# Changes to a nanobody against inorganic diphosphatase

Target, inorganic diphosphatase: MSVLVEGVVEWTRGTLDRFVWRGDQVVPYRREAWPAPVNYGCLPGTLNPADQAEVDAVWLGEPLAVGQRVTAVPTGLLTLADGDHKVIFGDLEDHHGGDLLALLAWFPPERGAQLAGPEEAAAWLASLLNSG

Starting nanobody, numbered sequentially: QVQLVESGGGMVQPGGSLRLSCAASGFTAPVLYDSWVRRAPGKGPEWVSDIRYDTGDTWYADSVKGRFTISRDNAKNTLYLQMNSLKPEDTALYYCARLTEDGGILTLHWGQGTQVTVSS

In silico complex, binder last:
């Protein structure tokens, strides 16, 4: 089952200035020491019961603008041992230039990052609706 | 039991060369990429080079391009990094990493690392 999901970009790939979603707009948050290896943000209107915050999102591919709204079908789920999973968009089969490796290496080894496919992403997101 | 074991690190003067090796064992899942990643003191991980398992295609970070060469010997299940024209900035703990796919799950496996120190 493919479900379109809307996200908002908070941190553009390759940049240091990170923004944060505040329910109706993105606002400046902080300048990071290292550039994001991927576009990063959140899924407005979702609720992760583990921390009561919006689900985090990653968009593989070219840089996206801060505040840009993107509606797409999830292509993967990045699972972390602490349960702070990220929903992935973009082409998981395009390993060129190390984008997928950069995403996986972004997390320290103890976080146990693994990448699952679109069925796992859909199932996980569906489980969040039922827990609400 | 999957295992990646790096070797070949050491101390070297600027302009010198080292060859790192990474012996892989215990892997039964398909391999997509083998990689070298480094961590300098007080810094985050820095990708160095990839080799695609099925094609042999290679990629390099701009900071090492022309000086480092990644290669693989499939018969020995061993990954190499030839490092030439070494600079103090190359000082780091070097890890080999292997990306596998099993049942639709991608997993990045890490070795324990081998130290490279470039100083006069």

All structures and binding outcomes here are computed predictions, not measurements.

## Y33F and L106F

Binder Tyr33, in CDR1, rests on target His95 and Leu101. Leu106, in CDR3, touches target Leu100 and Leu115 and forms a backbone hydrogen bond with the latter. Applied to the starting design, Y33F and L106F are predicted to disfavor binding strongly. No reliable pose emerges to show why, and the starting design remains the current lead.

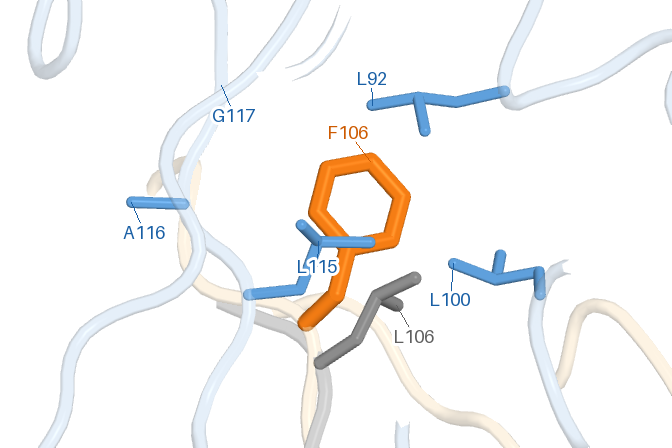
L106F, with the old side chain gray, the new one orange and target residues, including Leu100 and Leu115, blue. Dashes in these pictures mark polar contacts in a single prediction; a bond that most other predictions lack is treated as absent in the text.

## Y33F, S35F and I105L

Y33F now accompanies changes at binder Ser35, which grazes target Leu101, and Ile105, which lies on target Gln114 and Ala116. The combination reads as a large predicted loss for binding. This candidate also lacks a dependable pose. Losing the Tyr33 hydroxyl is a possible common cause, though never isolated.

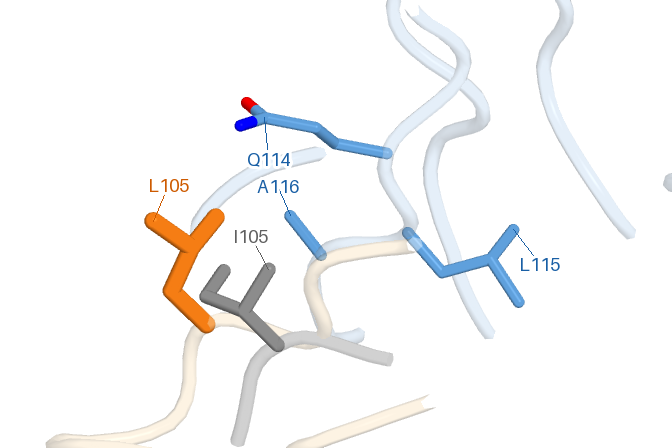
I105L beside target Gln114, Leu115 and Ala116.

## P30K, Y33E and R52L

Binder Pro30 and Arg52 make no lasting contact, while Tyr33 meets target His95 and Leu101. Were the binder to take on these changes, the expected result would be improved binding. The candidate becomes the current lead.

Glu33 retains target Leu101, Leu52 in CDR2 reaches target His95, and framework Trp47 gains target Ala105. Adding an acid and removing an arginine may suit the target's histidines, which can donate hydrogen bonds and carry positive charge.

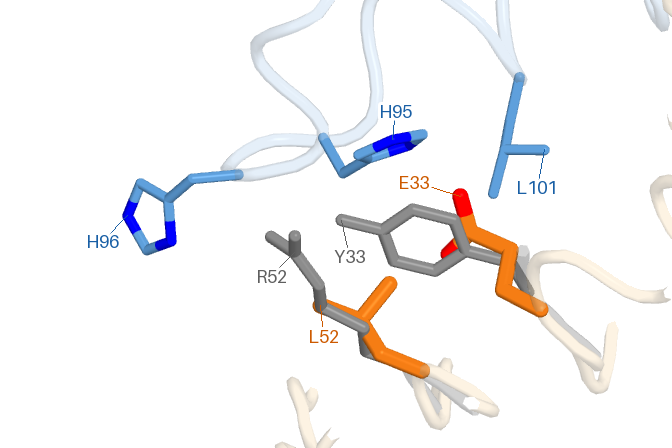
Y33E and R52L near target His95, His96 and Leu101.

## L99R, L106M and L108W

In CDR3, Leu99 covers target Leu101, Leu106 meets target Leu100 and Leu115, and Leu108 meets target Leu104 and Ala105. Replacing all three sharply decreases predicted affinity.

The binder shifts: Trp108 settles among the target's leucines, Met106 moves to target Leu92, and Arg99 only brushes target Leu92 and His95. This nonpolar patch may not accommodate the new side chains in the original pose.

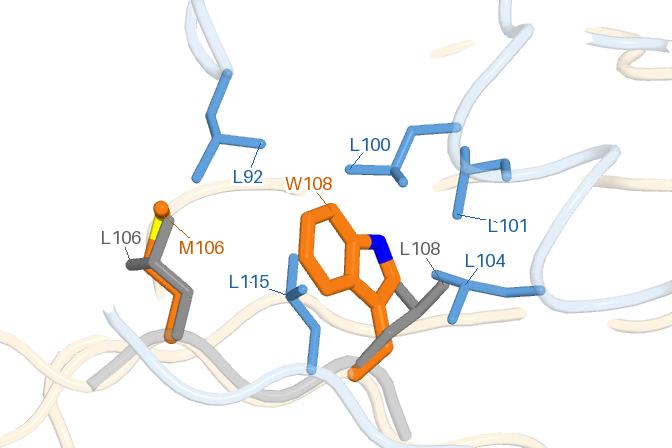
L108W and L106M near target Leu92, Leu101 and Leu104, with the old binder laid onto the new pose.

## D50H, L52M and W59S

In CDR2, Leu52 leans on target His95, Asp50 grazes target Leu101, and Trp59 skims target His96 and Gly97. Changing them together probably impairs binding, by prediction.

His50 reaches target Gly97 and Met52 target His96, but Ser59 has no steady partner and binder Leu106 leaves target Leu100. The new packing may not repay the lost acid and aromatic ring.

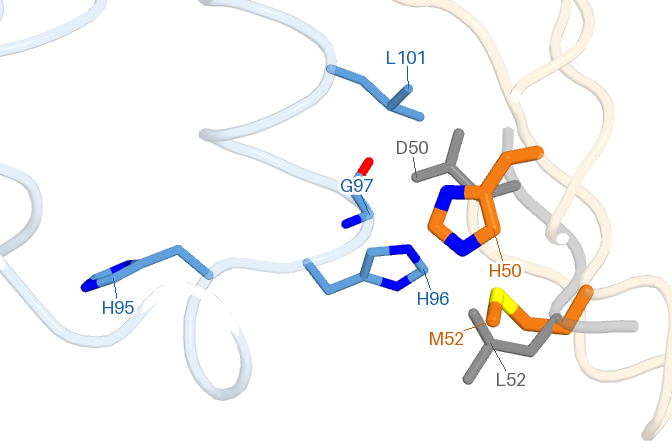
D50H and L52M near target His95, His96 and Gly97.

## L52D, I105F and L106V

Binder Leu52 touches target His95, while Ile105 and Leu106 follow the target strand from Gln114 to Ala116. With these changes, the binder is expected to bind more avidly than the current lead, which it replaces.

Phe105 extends to target Glu120. Val106 gives up side-chain packing but keeps the backbone bond, Asp52 skims target His95 and His96, and binder Trp47 moves onto target Gly97 and Gly98. A broad ring beside a compact, strand-favoring valine may fit this strand better, although the new acid could also contribute.

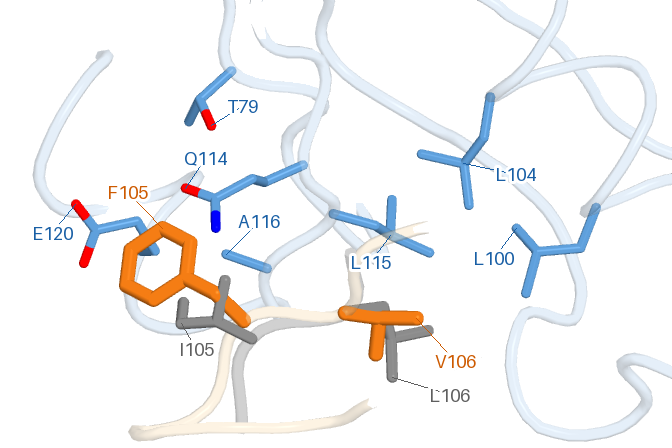
I105F and L106V along target Gln114, Leu115, Ala116 and Glu120.

## S35I and A97L

Binder Ser35 and Ala97 both lie at the edge of contact with target Leu101. Applied to the current lead, S35I and A97L disfavor predicted binding.

Ile35 and Trp47 now press on that leucine, but binder Leu99 loses it and Leu97 adds nothing. The extra bulk seems to displace existing packing.

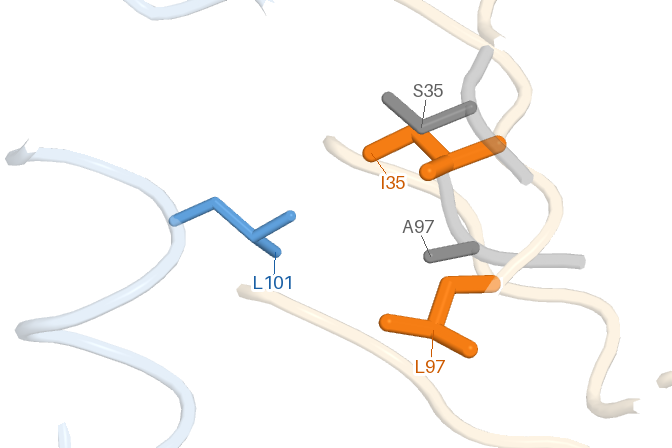
S35I and A97L around target Leu101.

## E33Y, F105I and V106L

In the current lead, Glu33 hydrogen-bonds to target His95 and His96, Phe105 spans target Gln114, Ala116 and Glu120, and Val106 pairs with target Leu115. Restoring their starting residues amounts to a large loss for modelled binding.

Tyr33 rests on target Leu101 without the histidine bonds, and Ile105 falls short of target Glu120. These losses plausibly outweigh the renewed packing of Leu106 on target Leu115.

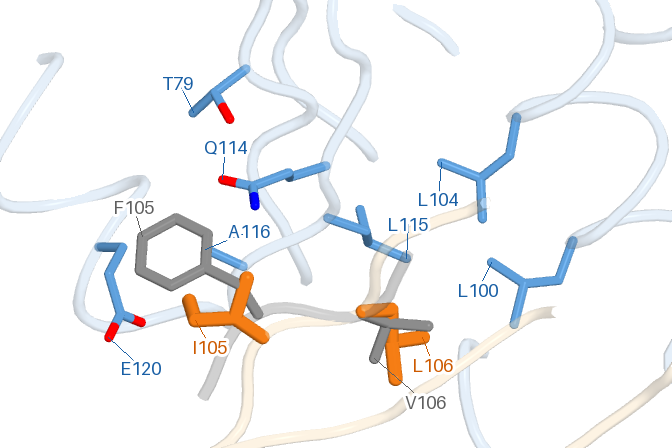
F105I and V106L beside target Leu115, Ala116 and Glu120.

## A29S, F105I and V106L

Binder Ala29 has no regular partner, whereas Phe105 and Val106 line the target strand around Leu115. Were the binder to adopt these changes, the predicted result would be a loss of binding.

Ile105 again misses target Glu120, and a new hydrogen bond from Asp52 to target His96 does not compensate. The loss is milder than the previous candidate's, suggesting that keeping Glu33 helps.

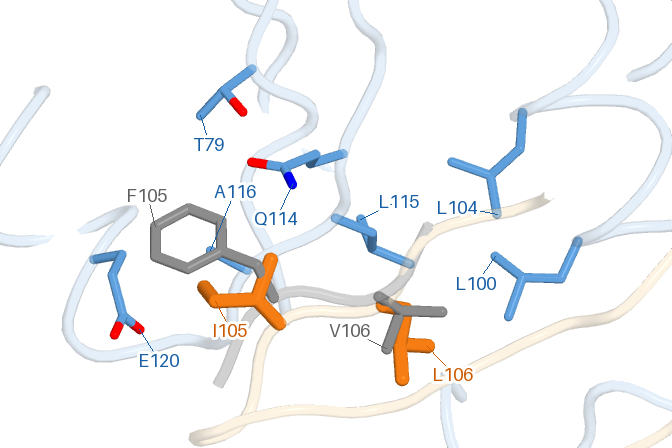
F105I and V106L near target Gln114, Leu115 and Glu120.

## E33Y, D52E and V106R

Binder Glu33 bonds to target His95 and His96, Asp52 brushes them, and Val106 holds the backbone of target Leu115. Introducing these changes decreases computed affinity.

Arg106 keeps the backbone pairing, forms a salt bridge with target Glu93 and bonds to the backbone of target Leu92. However, Tyr33 lacks the histidine bonds, Glu52 disengages, and binder Asp50 loses its bond to target Gly97. The new polar contacts apparently cannot offset a looser hold on this loop.

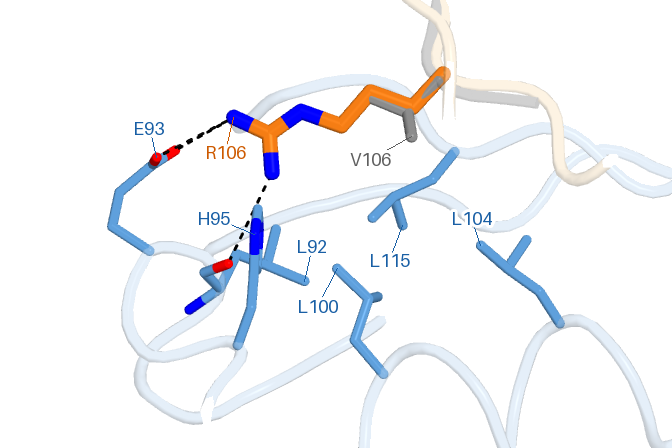
V106R with target Leu92, Glu93 and Leu115.

## D52E and F105I

Binder Asp52 lightly touches target His95 and His96, and Phe105 covers target Gln114, Ala116 and Glu120. According to the prediction, D52E with F105I probably impairs binding.

Glu52 reaches target His96, but Ile105 misses target Glu120 and Asp50 again releases target Gly97. Either the longer acid or the missing ring could be responsible.

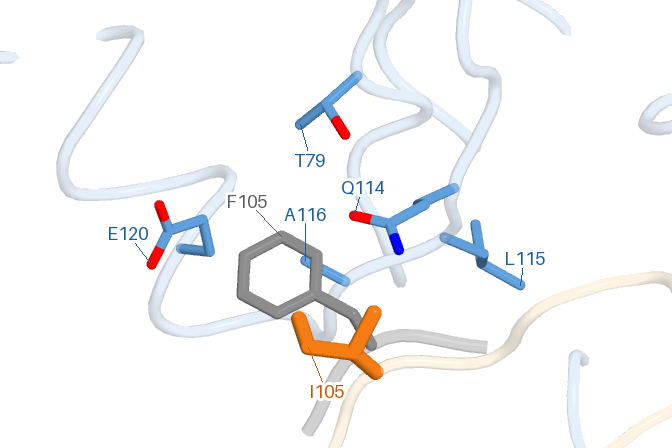
F105I against target Gln114, Ala116 and Glu120.

## W59Q, F105H and L108M

Binder Trp59 lies against target His96, Phe105 against the target strand, and Leu108 against the target helix at Leu101, Leu104 and Ala105. This candidate is predicted to bind far less avidly than the current lead. It has no trustworthy pose, so reduced nonpolar packing is only a possible explanation.

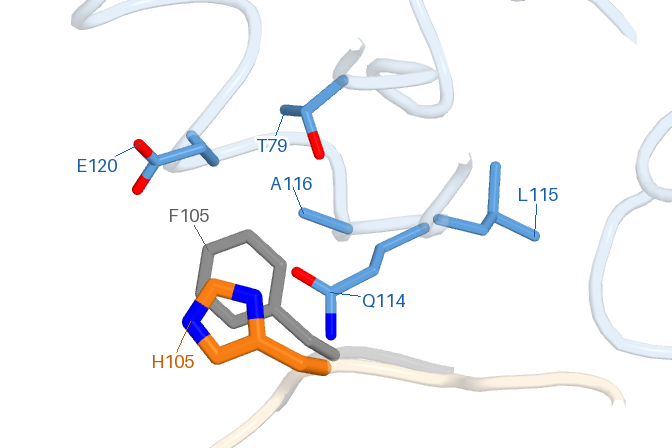
F105H near target Gln114, Ala116 and Glu120, with the candidate laid onto the earlier pose.

## D50A and V106I

Binder Asp50 hydrogen-bonds to target His96 and the Gly97 backbone, while Val106 pairs with target Leu115. Applied to the current lead, D50A and V106I heavily disfavor modelled binding.

Ile106 preserves the pairing, but Ala50 makes no steady contact and Phe105 slips from target Glu120. Removing the carboxylate, a good hydrogen-bond acceptor, is the likelier cause, though neither change is tested alone.

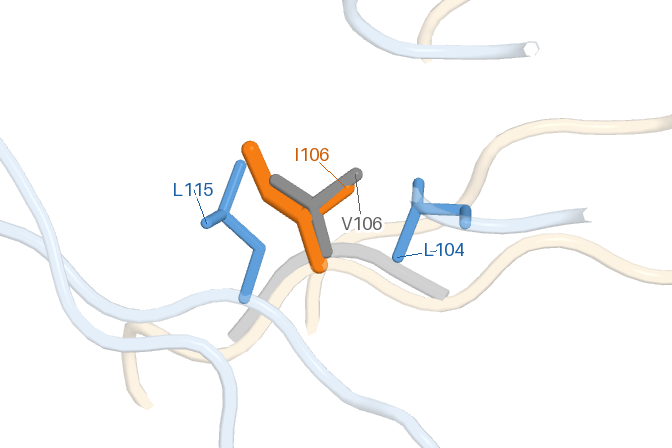
V106I beside target Leu104 and Leu115.

## W59F, L99Y and L108Y

Binder Trp59 contacts target His96, while Leu99 and Leu108 sit on the target helix around Leu101. These changes register as a large predicted loss for binding. No convincing pose remains to explain it, though the tyrosines may be too bulky for this helix face.

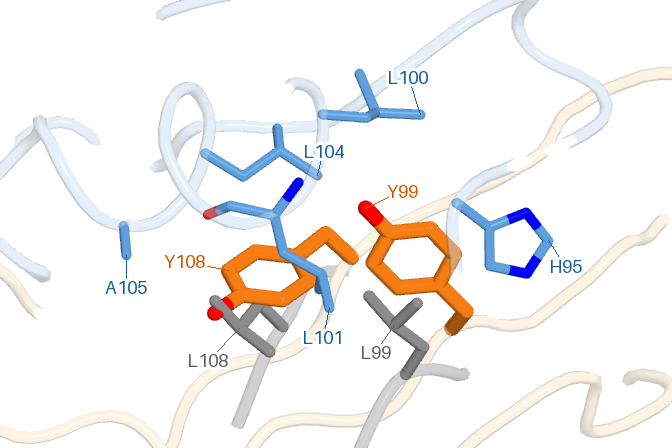
L99Y and L108Y by target Leu101, Leu104 and Ala105.

## V31I and L108D

Binder Val31 has no stable contact, and Leu108 touches target Leu101, Leu104 and Ala105. Were the binder to accept both changes, predicted binding would improve. Both are carried into the current lead.

Ile31 stays out of contact and Asp108 keeps only target Leu104, while binder Ala97 and Trp110 close onto target Leu101. A shorter side chain may let these neighbors settle, but the contacts do not explain why a charge is tolerated.

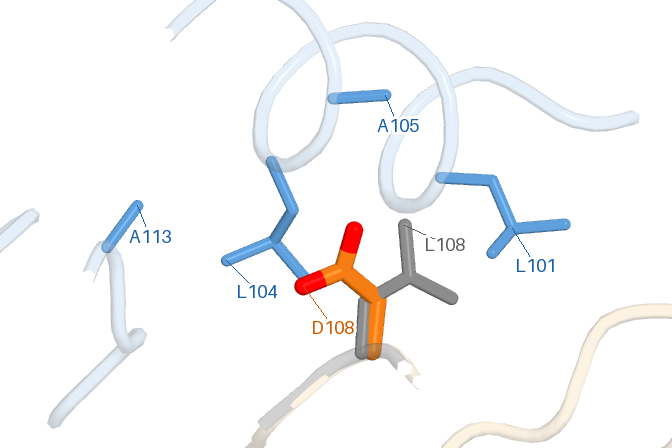
L108D near target Leu101, Leu104 and Ala105.

## D52R, F105I and V106L

Binder Asp52 grazes target His95, and Phe105 and Val106 run along target Gln114 to Ala116. Reintroducing the starting residues here greatly decreases predicted affinity.

The backbone pairing survives, but Arg52 finds no partner, Asp50 loses its packing on target His96, and binder Thr107 loses its hydrogen bond to target Gln114. A long, positive side chain may be poorly suited beside the histidines.

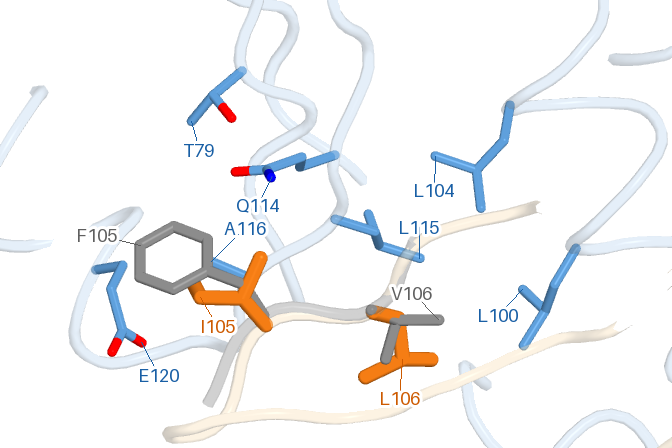
F105I and V106L along target Gln114, Leu115 and Ala116.

## D50T, T107D and D108I

Binder Asp50 engages target His96 and Gly97, Thr107 bonds to target Gln114, and Asp108 touches target Leu104. As modelled, these changes probably impair binding severely.

Asp107 and Ile108 keep those partners, but Thr50 detaches, and binder Ala97 and Trp110 leave target Leu101. This again suggests a role for Asp50, although altered helix packing may share the blame.

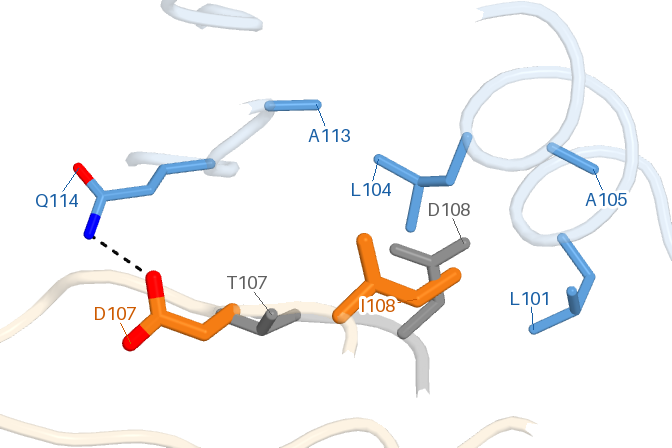
D108I and T107D near target Leu104 and Gln114.

## K30P, I31V and F105I

Binder Lys30 and Ile31 have no persistent contacts, while Phe105 rests on target Gln114 and Ala116. With these changes, the binder is expected to bind less avidly than the current lead. Ile105 keeps the same partners and the CDR1 pair stays unengaged, so the contacts leave the loss unexplained.

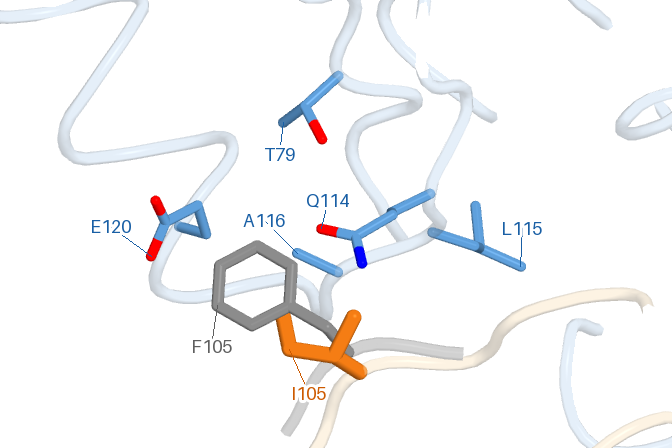
F105I beside target Gln114 and Ala116.

## The resulting design

The best design is the candidate that introduces V31I and L108D. It also carries P30K, Y33E, R52D (by way of leucine), I105F and L106V. Its interface is confidently modelled, and its predicted binding is far better than the starting design's.

Final sequence: QVQLVESGGGMVQPGGSLRLSCAASGFTAKILEDSWVRRAPGKGPEWVSDIDYDTGDTWYADSVKGRFTISRDNAKNTLYLQMNSLKPEDTALYYCARLTEDGGFVTDHWGQGTQVTVSS

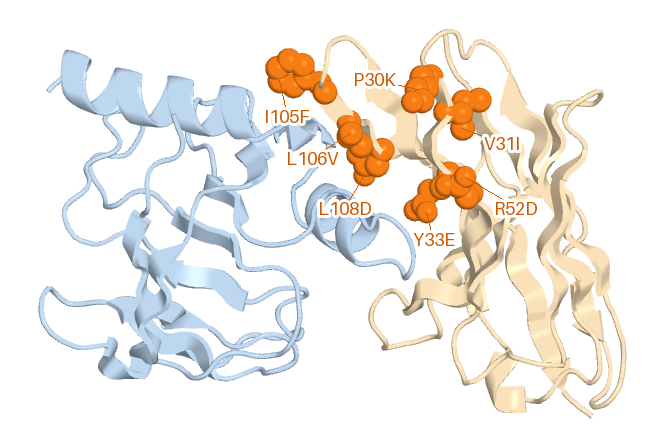
The whole final complex, with the target pale blue, the binder pale orange and side chains that differ from the start as orange spheres.

## What this target wants from a binder

Because every candidate combines changes, preferences at single positions are inferences.

At the target loop from His95 to Gly98, the predictions favor acidic hydrogen-bond acceptors with aromatic support. Binder Glu33 bonds to target His95 and Asp50 to the backbone of target Gly97, while Trp59 covers target His96 and Trp47 the glycines. A short acid suits binder position 52, despite making little contact.

Along the target strand, they favor phenylalanine at binder position 105, over target Gln114 and Ala116. Compact Val106 pairs its backbone with target Leu115, and Thr107 bonds to target Gln114.

On the target helix, they favor nonpolar packing of binder Ala97, Leu99 and Trp110 around target Leu101, with the short Asp108 beside target Leu104.

The predictions disfavor combinations that remove binder Asp50 or Trp59, restore Tyr33, Arg52 or Ile105, or add bulk at binder positions 35, 97, 99, 106 or 108. Even a new salt bridge brings no predicted gain when the hydrogen bonds to the histidine loop are lost alongside it.